# Editing an antibody against a molybdopterin synthase sulfur carrier subunit

The target is the molybdopterin synthase sulfur carrier subunit from Chloroflexota: MKITLLFFATLRSLTGLKSLEVELPPGSRVADLKKWVADRYPDVAPALVETVLISVNREYAEDGDPIPDGAEIALFPPVSGG

The starting antibody Fv, numbered sequentially along each chain: VH: QVQLQESGPGLVKPSETLSLTCTVSGGSISRRSYFLGWIRQPPGKGLEWIGSIIYGVGTYYNPSLKSRVTISVDTSKNQFSLKMNSMTAADTAVYYCARGKVKVDTTDPPSFSSNTAYWGQGTLVTVSS VL: QSALTQPPSVSGAPGQRVAISCTGSSAKIISSNDVHWYQQLPRTAPKLLIYGNDKRPSGVPDRFSGSQSGTSASLVITGLQPEDEADYFCQSNEDGSFFLVFGTGTKVTVL

Backbone model:
């Protein structure tokens, strides 16, 4: 299945990309995408991957959430209060 | 059916701390997409946002109240709470808890939209000696 | 003071159309963030009426509609009914934040 992956803030610097189209196995979950990012972009440290905030189709998501085909997935570095 | 219920004292003395709890039934509070908020309304007046938790994301307070407000979550009881120190007569209001959703617009820079679909019935808190 | 300004009151006869404006103190508040609307019947909690500028939750009659243009948002009630007599609040986020801002509120009177 195809998804569009967006990088924000320091994740852009660490990956060198604003966006990327990714092919994932059908039935992939958010946790699987996080592993894919960590494997492909070693400058994104494992500790950062653990704490990154992820939206799926403009809604914050959990590691166990399924990824729909054609989804827009955005990665944000962790934020503290406002 | 998601339902919210405020609980706590209806009368608080000046300078004391208000403590309110919102109990949520018929749904979870531990999703990152959920906005868990406190809003108040002085009698005959408008709505004022006090603060919110977005679970697993952060806690945010109205800057005018930030120095005396704490909001917390107890996931084991499916509750979230408000503490407000140094109460005065100006803090007399109906206090509402609410649950809503956060939309993350993936613009550059990103922006956020939050609405509150579920409201408690409200609890009047009077600050009087 | 609120960053979202509404007229204090509007009125109409049954069957008429009324419109409630919601104007941001900054052009970005309305143009960059969704606007939501709440109906508050007397002595009750607010109820979500319109979300995402123009979407109705299930159970809200289609005589309620919302729109957004430039620095302003609008709630329109067509076919005004006596039960629509209530206070109406717009709500959005402050620019680039999770901070909620509510409009000043509008009392709708049915004549």
């Amino acid at each position: 299945m195809k998804i569009t992956l967006l990088f924000f803030a320091t994740l852009r610097s660490l990956t060198g990309l604003k966006s990327l189209e990714v092919e994932l196995p059908p039935g992939s979950r958010v946790a699987d995408l996080k592993k894919w990012v960590a494997d492909r972009y070693p400058d994104v440290a494992p500790a950062l991957v653990e704490t990154v905030l992820i939206s799926v189709n403009r809604e914050y998501a959990e590691d166990g959430d399924p990824i729909p085909d054609g989804a827009e997935i955005a990665l944000f570095p962790p934020v503290s209060g406002g | 059916q998601v339902q919210l219920q405020e609980s706590g004292p209806g009368l608080v003395k000046p300078s004391e701390t208000l403590s309110l709890t919102c109990t949520v039934s018929g749904g979870s509070i531990s999703r990152r997409s959920y906005f868990l908020g406190w809003i108040r309304q002085p009698p005959g007046k408008g709505l004022e946002w006090i603060g919110s938790i977005i679970y697993g994301v952060g806690t945010y307070y109205n800057p005018s109240l930030k120095s005396r407000v704490t909001i917390s979550v107890d996931t084991s009881k499916n509750q979230f709470s408000l503490k407000m120190n140094s109460m005065t007569a100006a803090d007399t209001a109906v206090y509402y808890c609410a649950r809503g959703k956060v939309k993350v617009d993936t613009t550059d820079p990103p922006s956020f939209s939050s609405n509150t679909a579920y409201w408690g019935q409200g609890t009047l808190v009077t600050v009087s000696s | 003071q609120s960053a979202l300004t509404q007229p204090p009151s509007v009125s109409g006869a049954p069957g008429q159309r009324v419109a409630i404006s919601c104007t941001g103190s900054s052009a970005k508040i309305i143009s960059s963030n969704d606007v939501h609307w709440y109906q508050q019947l007397p002595r009750t909690a607010p109820k979500l009426l319109i979300y995402g500028n123009d979407k109705r939750p299930s159970g809200v009659p289609d005589r309620f509609s919302g729109s957004q243009s430039g620095t302003s948002a609008s709630l329109v009630i067509t076919g005004l009914q006596p039960e629509d007599e209530a206070d109406y609040f717009c709500q959005s986020n402050e620019d680039g934040s999770f901070f909620l801002v509510f409009g000043t509120g509008t009392k709708v009177t049915v004549l």

All structures and binding effects here are computed, and none is measured.

## CDR-H1 and CDR-H2

VH Arg32 rests against target Glu62 and makes a backbone hydrogen bond to it, while VH Tyr60 lies on the target's terminal Gly81 and Gly82. What happens when VH R32V/Y60I makes both aliphatic?

Prediction: the mutant is about level with the starting design, which remains the baseline. Val32 keeps the hydrogen bond and touches target Tyr60, Ala61 and Glu62, while Ile60 finds no lasting contact. A backbone bond needs no particular side chain, which may explain the tolerance at VH 32.

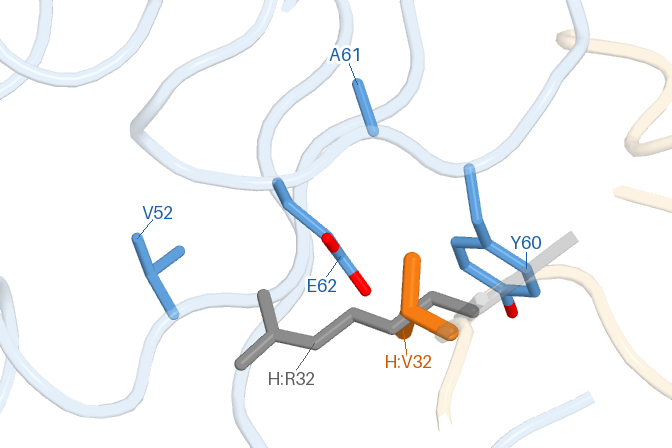
VH R32V near target Tyr60, Ala61 and Glu62, with the old side chain gray, the new one orange and target residues blue. In every panel, a dashed line is a polar contact in that particular model; only those that persist from model to model count as bonds in the text.

VH Ser30 only grazes target Glu62, whereas VH Ser33 hydrogen-bonds to target Glu59. How does VH S30D/S33A fare?

Prediction: it comes out far behind, with no reliable pose. Alanine lacks the bonding hydroxyl, and aspartate brings negative charge toward an acidic loop. Either could be responsible.

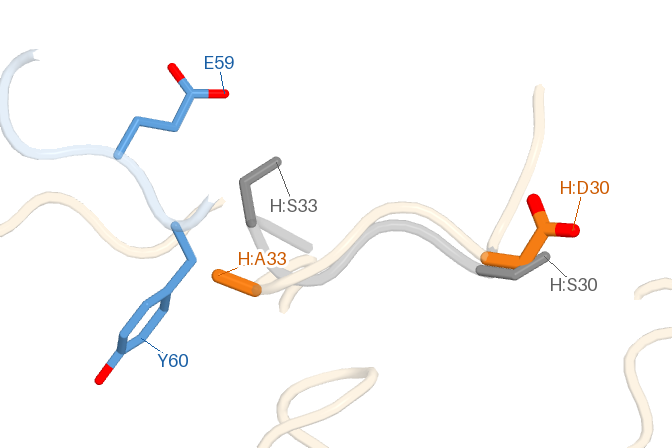
VH S30D/S33A, overlaid on the baseline pose, with target Glu59 and Tyr60.

## The middle of CDR-H3

VH Val104 sits against target Tyr60 and Phe76, and its backbone hydrogen-bonds to that of target Arg58. What does the ring introduced by VH V104P do here?

Prediction: this mutant is expected to bind more weakly. Pro104 touches all three residues, but the backbone bond is gone, as is the bond from VH Ser33 to target Glu59. Proline has no amide hydrogen and restricts the backbone, so it probably disrupts the main-chain pairing.

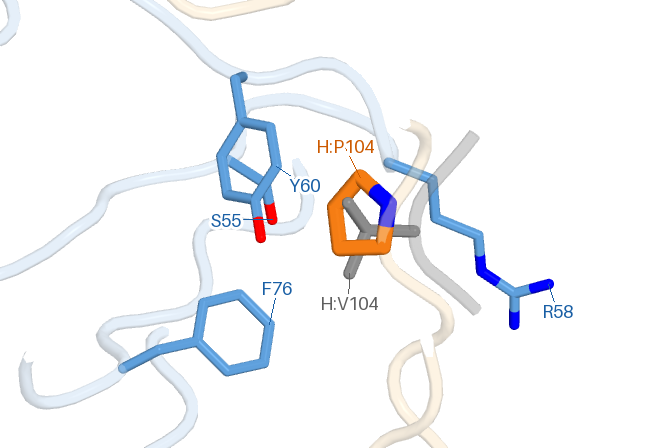
VH V104P among target Ser55, Arg58, Tyr60 and Phe76.

VH V104W/T107L enlarges that same valine, along with a threonine that just brushes target Phe8. How does the interface respond?

Prediction: the mutant falls far behind, and its placement on the target is uncertain. Tryptophan may be too large for the space beside target Tyr60 and Phe76, although the leucine could contribute.

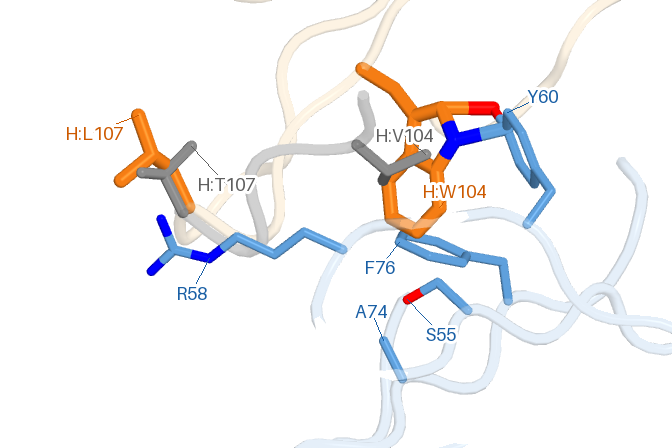
VH V104W/T107L with target Ser55, Arg58, Tyr60, Ala74 and Phe76.

VH Asp108 forms a salt bridge with Arg12, on a target helix, next to the lightly engaged VH Thr107. What follows from VH T107S/D108L?

Prediction: modelled binding is weaker. Ser107 still only brushes target Phe8, and Leu108 lies against target Phe8 and Arg12. Nonpolar contact seems a poor substitute for the charge pair, though the edits are not separated.

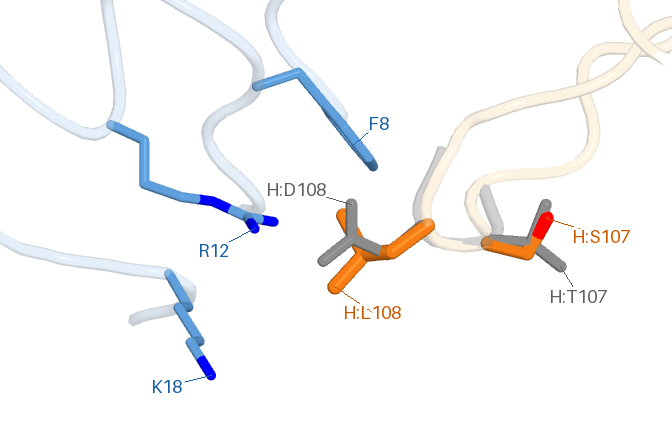
VH T107S/D108L near target Phe8, Arg12 and Lys18.

VH Val102 touches target Tyr60. VH Thr106 sits on the target's strands, against Leu6, Phe8 and Glu72, and hydrogen-bonds to the glutamate. Where does VH V102I/T106I land?

Prediction: it comes out behind. Ile102 keeps its contact, but Ile106 now touches target Phe8 and Arg58, giving up Leu6 and Glu72. The missing hydroxyl is a likely cause, since this site mixes nonpolar surface with a carboxylate that needs a partner.

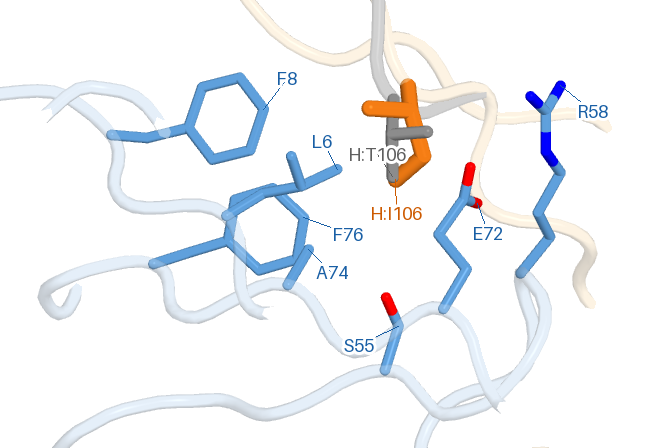
VH T106I with target Leu6, Phe8, Arg58 and Glu72.

## The light chain and the VH loops

In CDR-L3, VL Phe98 leans on target Tyr60. What comes of VL F98H, which supplies a smaller, polar ring?

Prediction: the mutant is computed to bind much more tightly and becomes the baseline. His98 keeps the contact, adds a hydrogen bond to the tyrosine and reaches target Val79. VH Phe112 also settles against target Phe76 and Val79, while VH Pro110 leaves Phe76. Histidine probably suits the site because it offers both a flat face and a polar partner for the tyrosine.

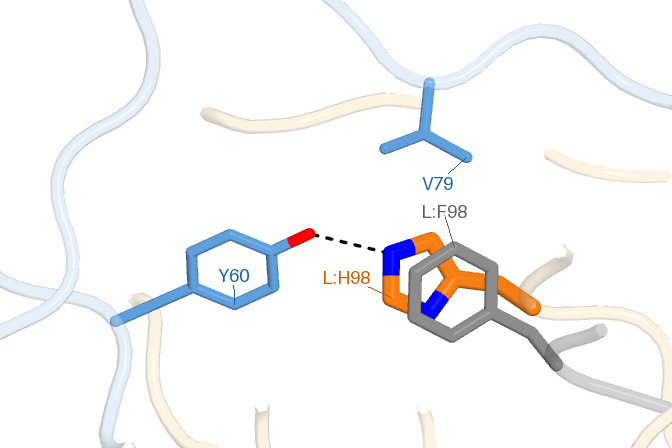
VL F98H beside target Tyr60 and Val79.

In this baseline, VH Ser33 lies against target Glu59, and VH Asp108 still pairs with target Arg12. What is the effect of VH S33Y/D108S?

Prediction: it ends up far behind, without a dependable pose. Tyrosine may crowd the acidic loop, and serine cannot form the salt bridge. Both positions have now changed in two unfavorable mutants, but never alone.

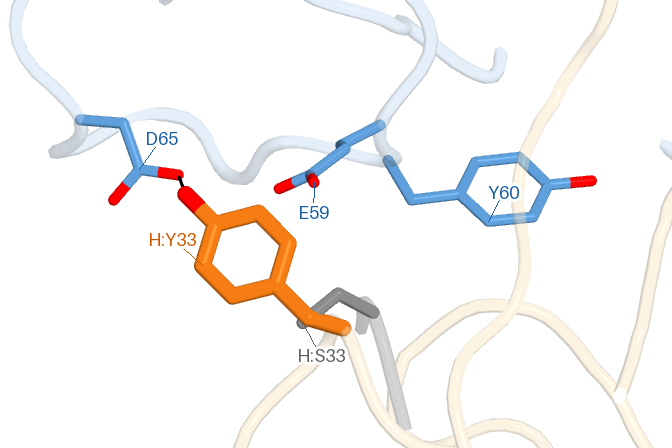
VH S33Y near target Glu59, Tyr60 and Asp65.

VH Thr107 continues to make only glancing contact with target Phe8. What does VH T107H do by itself?

Prediction: expected binding is essentially unchanged, and the baseline stays. His107 is just as peripheral, suggesting that this side chain contributes little.

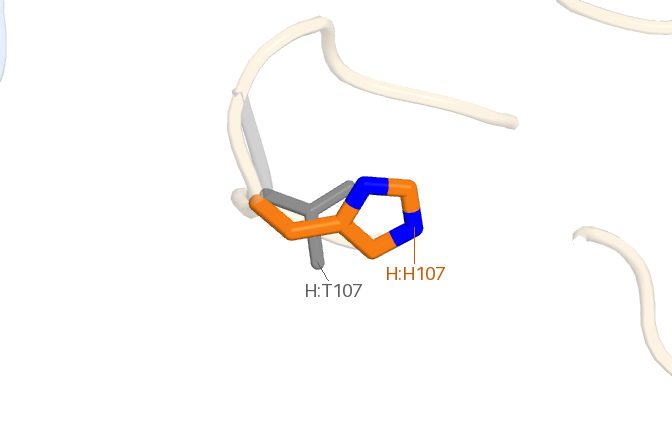
VH T107H, with no target residue close enough to be drawn.

VH Ser30 still skims target Glu62. VH Tyr60 now hydrogen-bonds to the backbone of target Val79 and touches Gly81. How does VH S30P/Y60H compare?

Prediction: the mutant comes out behind. Neither new residue holds a contact, and VH Arg31 loses its salt bridges to target Glu62 and Asp65. Proline may reshape CDR-H1. Histidine may also be too short to reach the target's tail, although the earlier mutant with Ile60 lost that contact and stayed level.

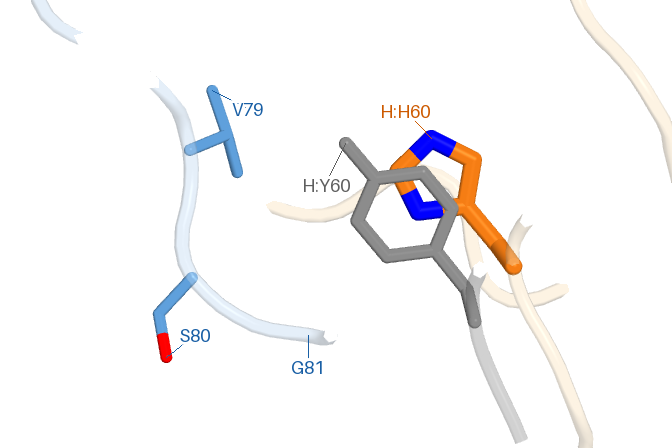
VH Y60H near target Val79, Ser80 and Gly81.

VH Asp105 pairs with target Arg58 in the starting design but hardly meets it in the baseline. VL Lys28, in CDR-L1, has no persistent target contact. What happens when VH D105N and VL K28S remove both charges?

Prediction: this mutant comes out ahead and is the new baseline. Asn105 remains marginal and Ser28 stays off the target, so the contacts do not explain the gain.

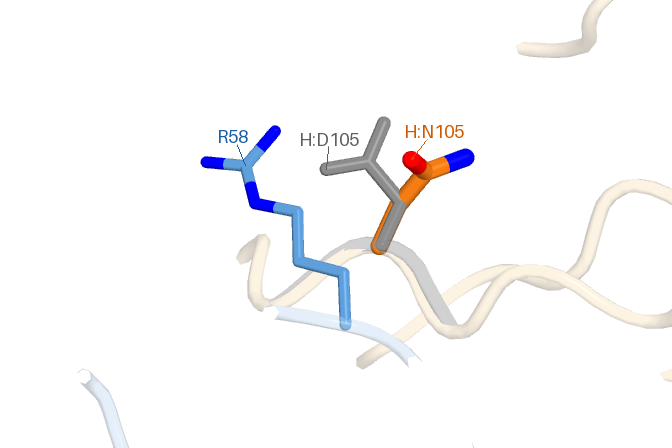
VH D105N beside target Arg58.

## The later part of CDR-H3, and CDR-L3

VH Pro110 touches target Phe8, while VH Thr116 makes no regular contact. What does VH P110I/T116P bring?

Prediction: tighter binding is expected, and both edits join the baseline. Ile110 spans target Phe8 and Phe76, and VH Asp108 gains a salt bridge to target Lys18. Pro116 stays clear of the target. A branched nonpolar side chain plausibly covers the two rings better, though this mutant alone cannot assign the credit.

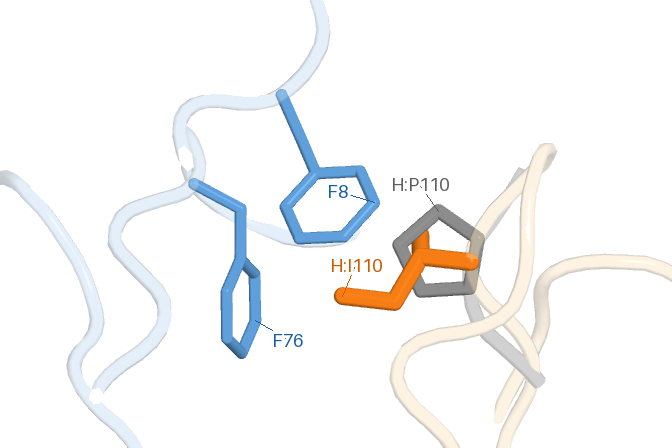
VH P110I with target Phe8 and Phe76.

VL Gly96 lies at the fringe of target Val79. What changes when VL G96F gives it an aromatic side chain?

Prediction: the two designs are roughly tied, so the baseline is kept. Phe96 scarcely reaches the valine, and the salt bridge to target Lys18 drops out. The ring apparently finds little to cover.

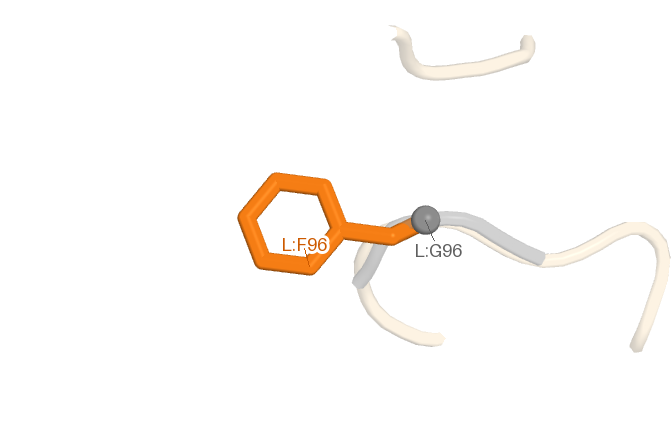
VL G96F, with no target residue within drawing range.

VH Phe112 nestles against target Phe76 and Val79. How is the added hydroxyl of VH F112Y received?

Prediction: the mutant binds more weakly in the model. Tyr112 keeps both partners, so no lost contact accounts for this. The hydroxyl may be costly to bury on a nonpolar patch.

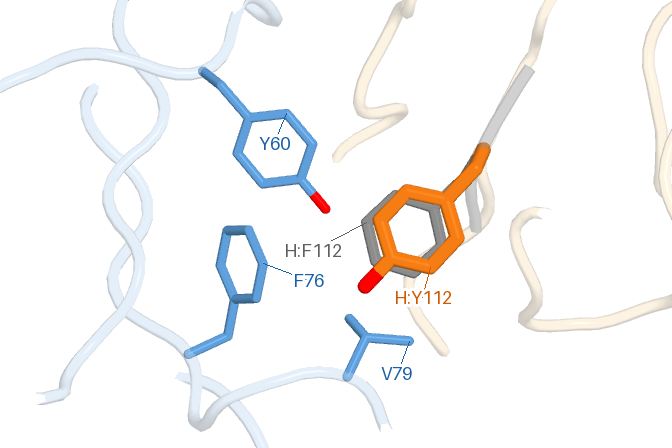
VH F112Y near target Tyr60, Phe76 and Val79.

VH Ile110 covers target Phe8 and Phe76, and VH Pro116 has no partner on the target. What results from VH I110P/P116L?

Prediction: it comes out behind. Pro110 retains only target Phe8, and Leu116 makes no stable contact. The uncovered Phe76 ring is a plausible reason, but two positions have changed.

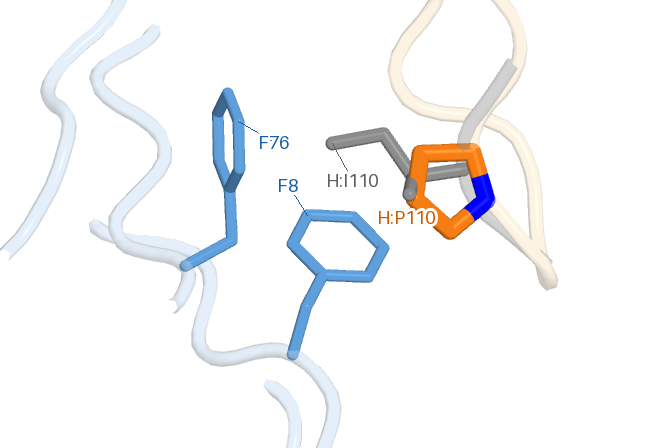
VH I110P, from the double mutant, with target Phe8 and Phe76.

What about VH I110P alone, which replaces the isoleucine on those two rings and leaves VH Pro116 in place?

Prediction: computed binding is again weaker. The contact with target Phe76 disappears, along with the salt bridge from VH Asp108 to target Lys18. This isolates the benefit of isoleucine over proline, probably through fuller coverage of the rings. Whether Pro116 helps remains open.

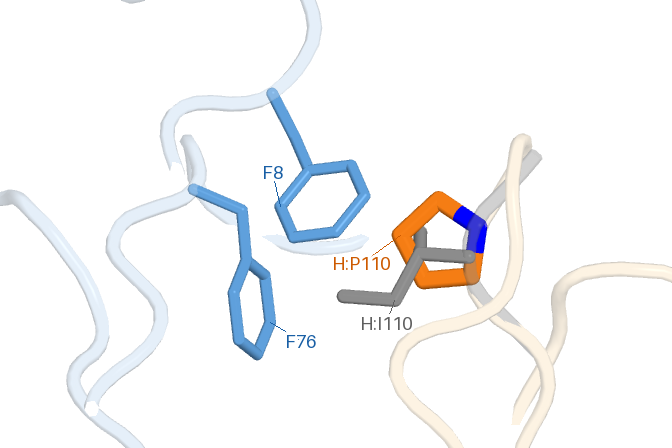
The single edit VH I110P beside target Phe8 and Phe76.

VH F112L exchanges the ring lying on target Phe76 and Val79 for an aliphatic side chain. How does that turn out?

Prediction: the mutant finishes behind the baseline. Leu112 holds Val79 but loses Phe76, and VH Lys103 comes close to the like-charged target Arg58. Taken with the tyrosine result, this suggests that the site prefers a ring without a polar tip.

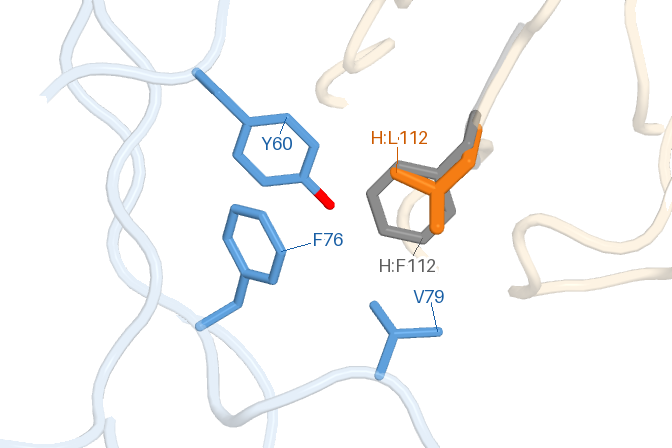
VH F112L near target Tyr60, Phe76 and Val79.

## The interface as a whole

The best design carries VH D105N/P110I/T116P and VL K28S/F98H. It has a confidently modelled interface and is predicted to bind much more tightly than the starting design.

Its sequences are: VH: QVQLQESGPGLVKPSETLSLTCTVSGGSISRRSYFLGWIRQPPGKGLEWIGSIIYGVGTYYNPSLKSRVTISVDTSKNQFSLKMNSMTAADTAVYYCARGKVKVNTTDPISFSSNPAYWGQGTLVTVSS VL: QSALTQPPSVSGAPGQRVAISCTGSSASIISSNDVHWYQQLPRTAPKLLIYGNDKRPSGVPDRFSGSQSGTSASLVITGLQPEDEADYFCQSNEDGSHFLVFGTGTKVTVL

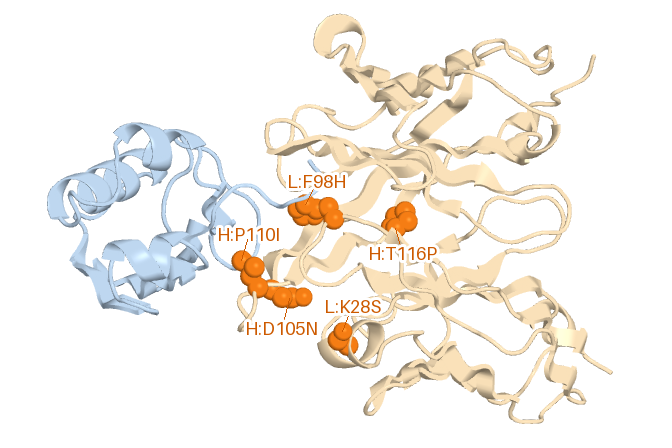
The final complex, with the target pale blue, the binder pale orange and the side chains that differ from the start as orange spheres.

The predictions favor a binder that surrounds target Tyr60. VH Arg32, Ile54, Val57, Val102 and Val104 all contact it, and histidine at VL 98 adds a hydrogen bond that phenylalanine cannot make. On the nonpolar surface of target Phe8, Phe76 and Val79, they favor isoleucine over proline at VH 110, and phenylalanine over tyrosine or leucine at VH 112. At VH 104 they point to a compact side chain with a backbone free to pair with target Arg58.

The polar anchors are VH Thr106 on target Glu72, VH Asp108 on target Arg12 and Lys18, and VH Lys101 on target Glu59. The evidence for keeping the first two comes from paired edits, and the lysine is never varied. VH 107 and VL 96 tolerate the rings tried there without predicted gain.

The predictions argue against proline at VH 104 and, less certainly, against a bulky residue there, nonpolar replacements at VH 106 or 108, and changes to VH Ser30 or Ser33 beside the target's acidic loop.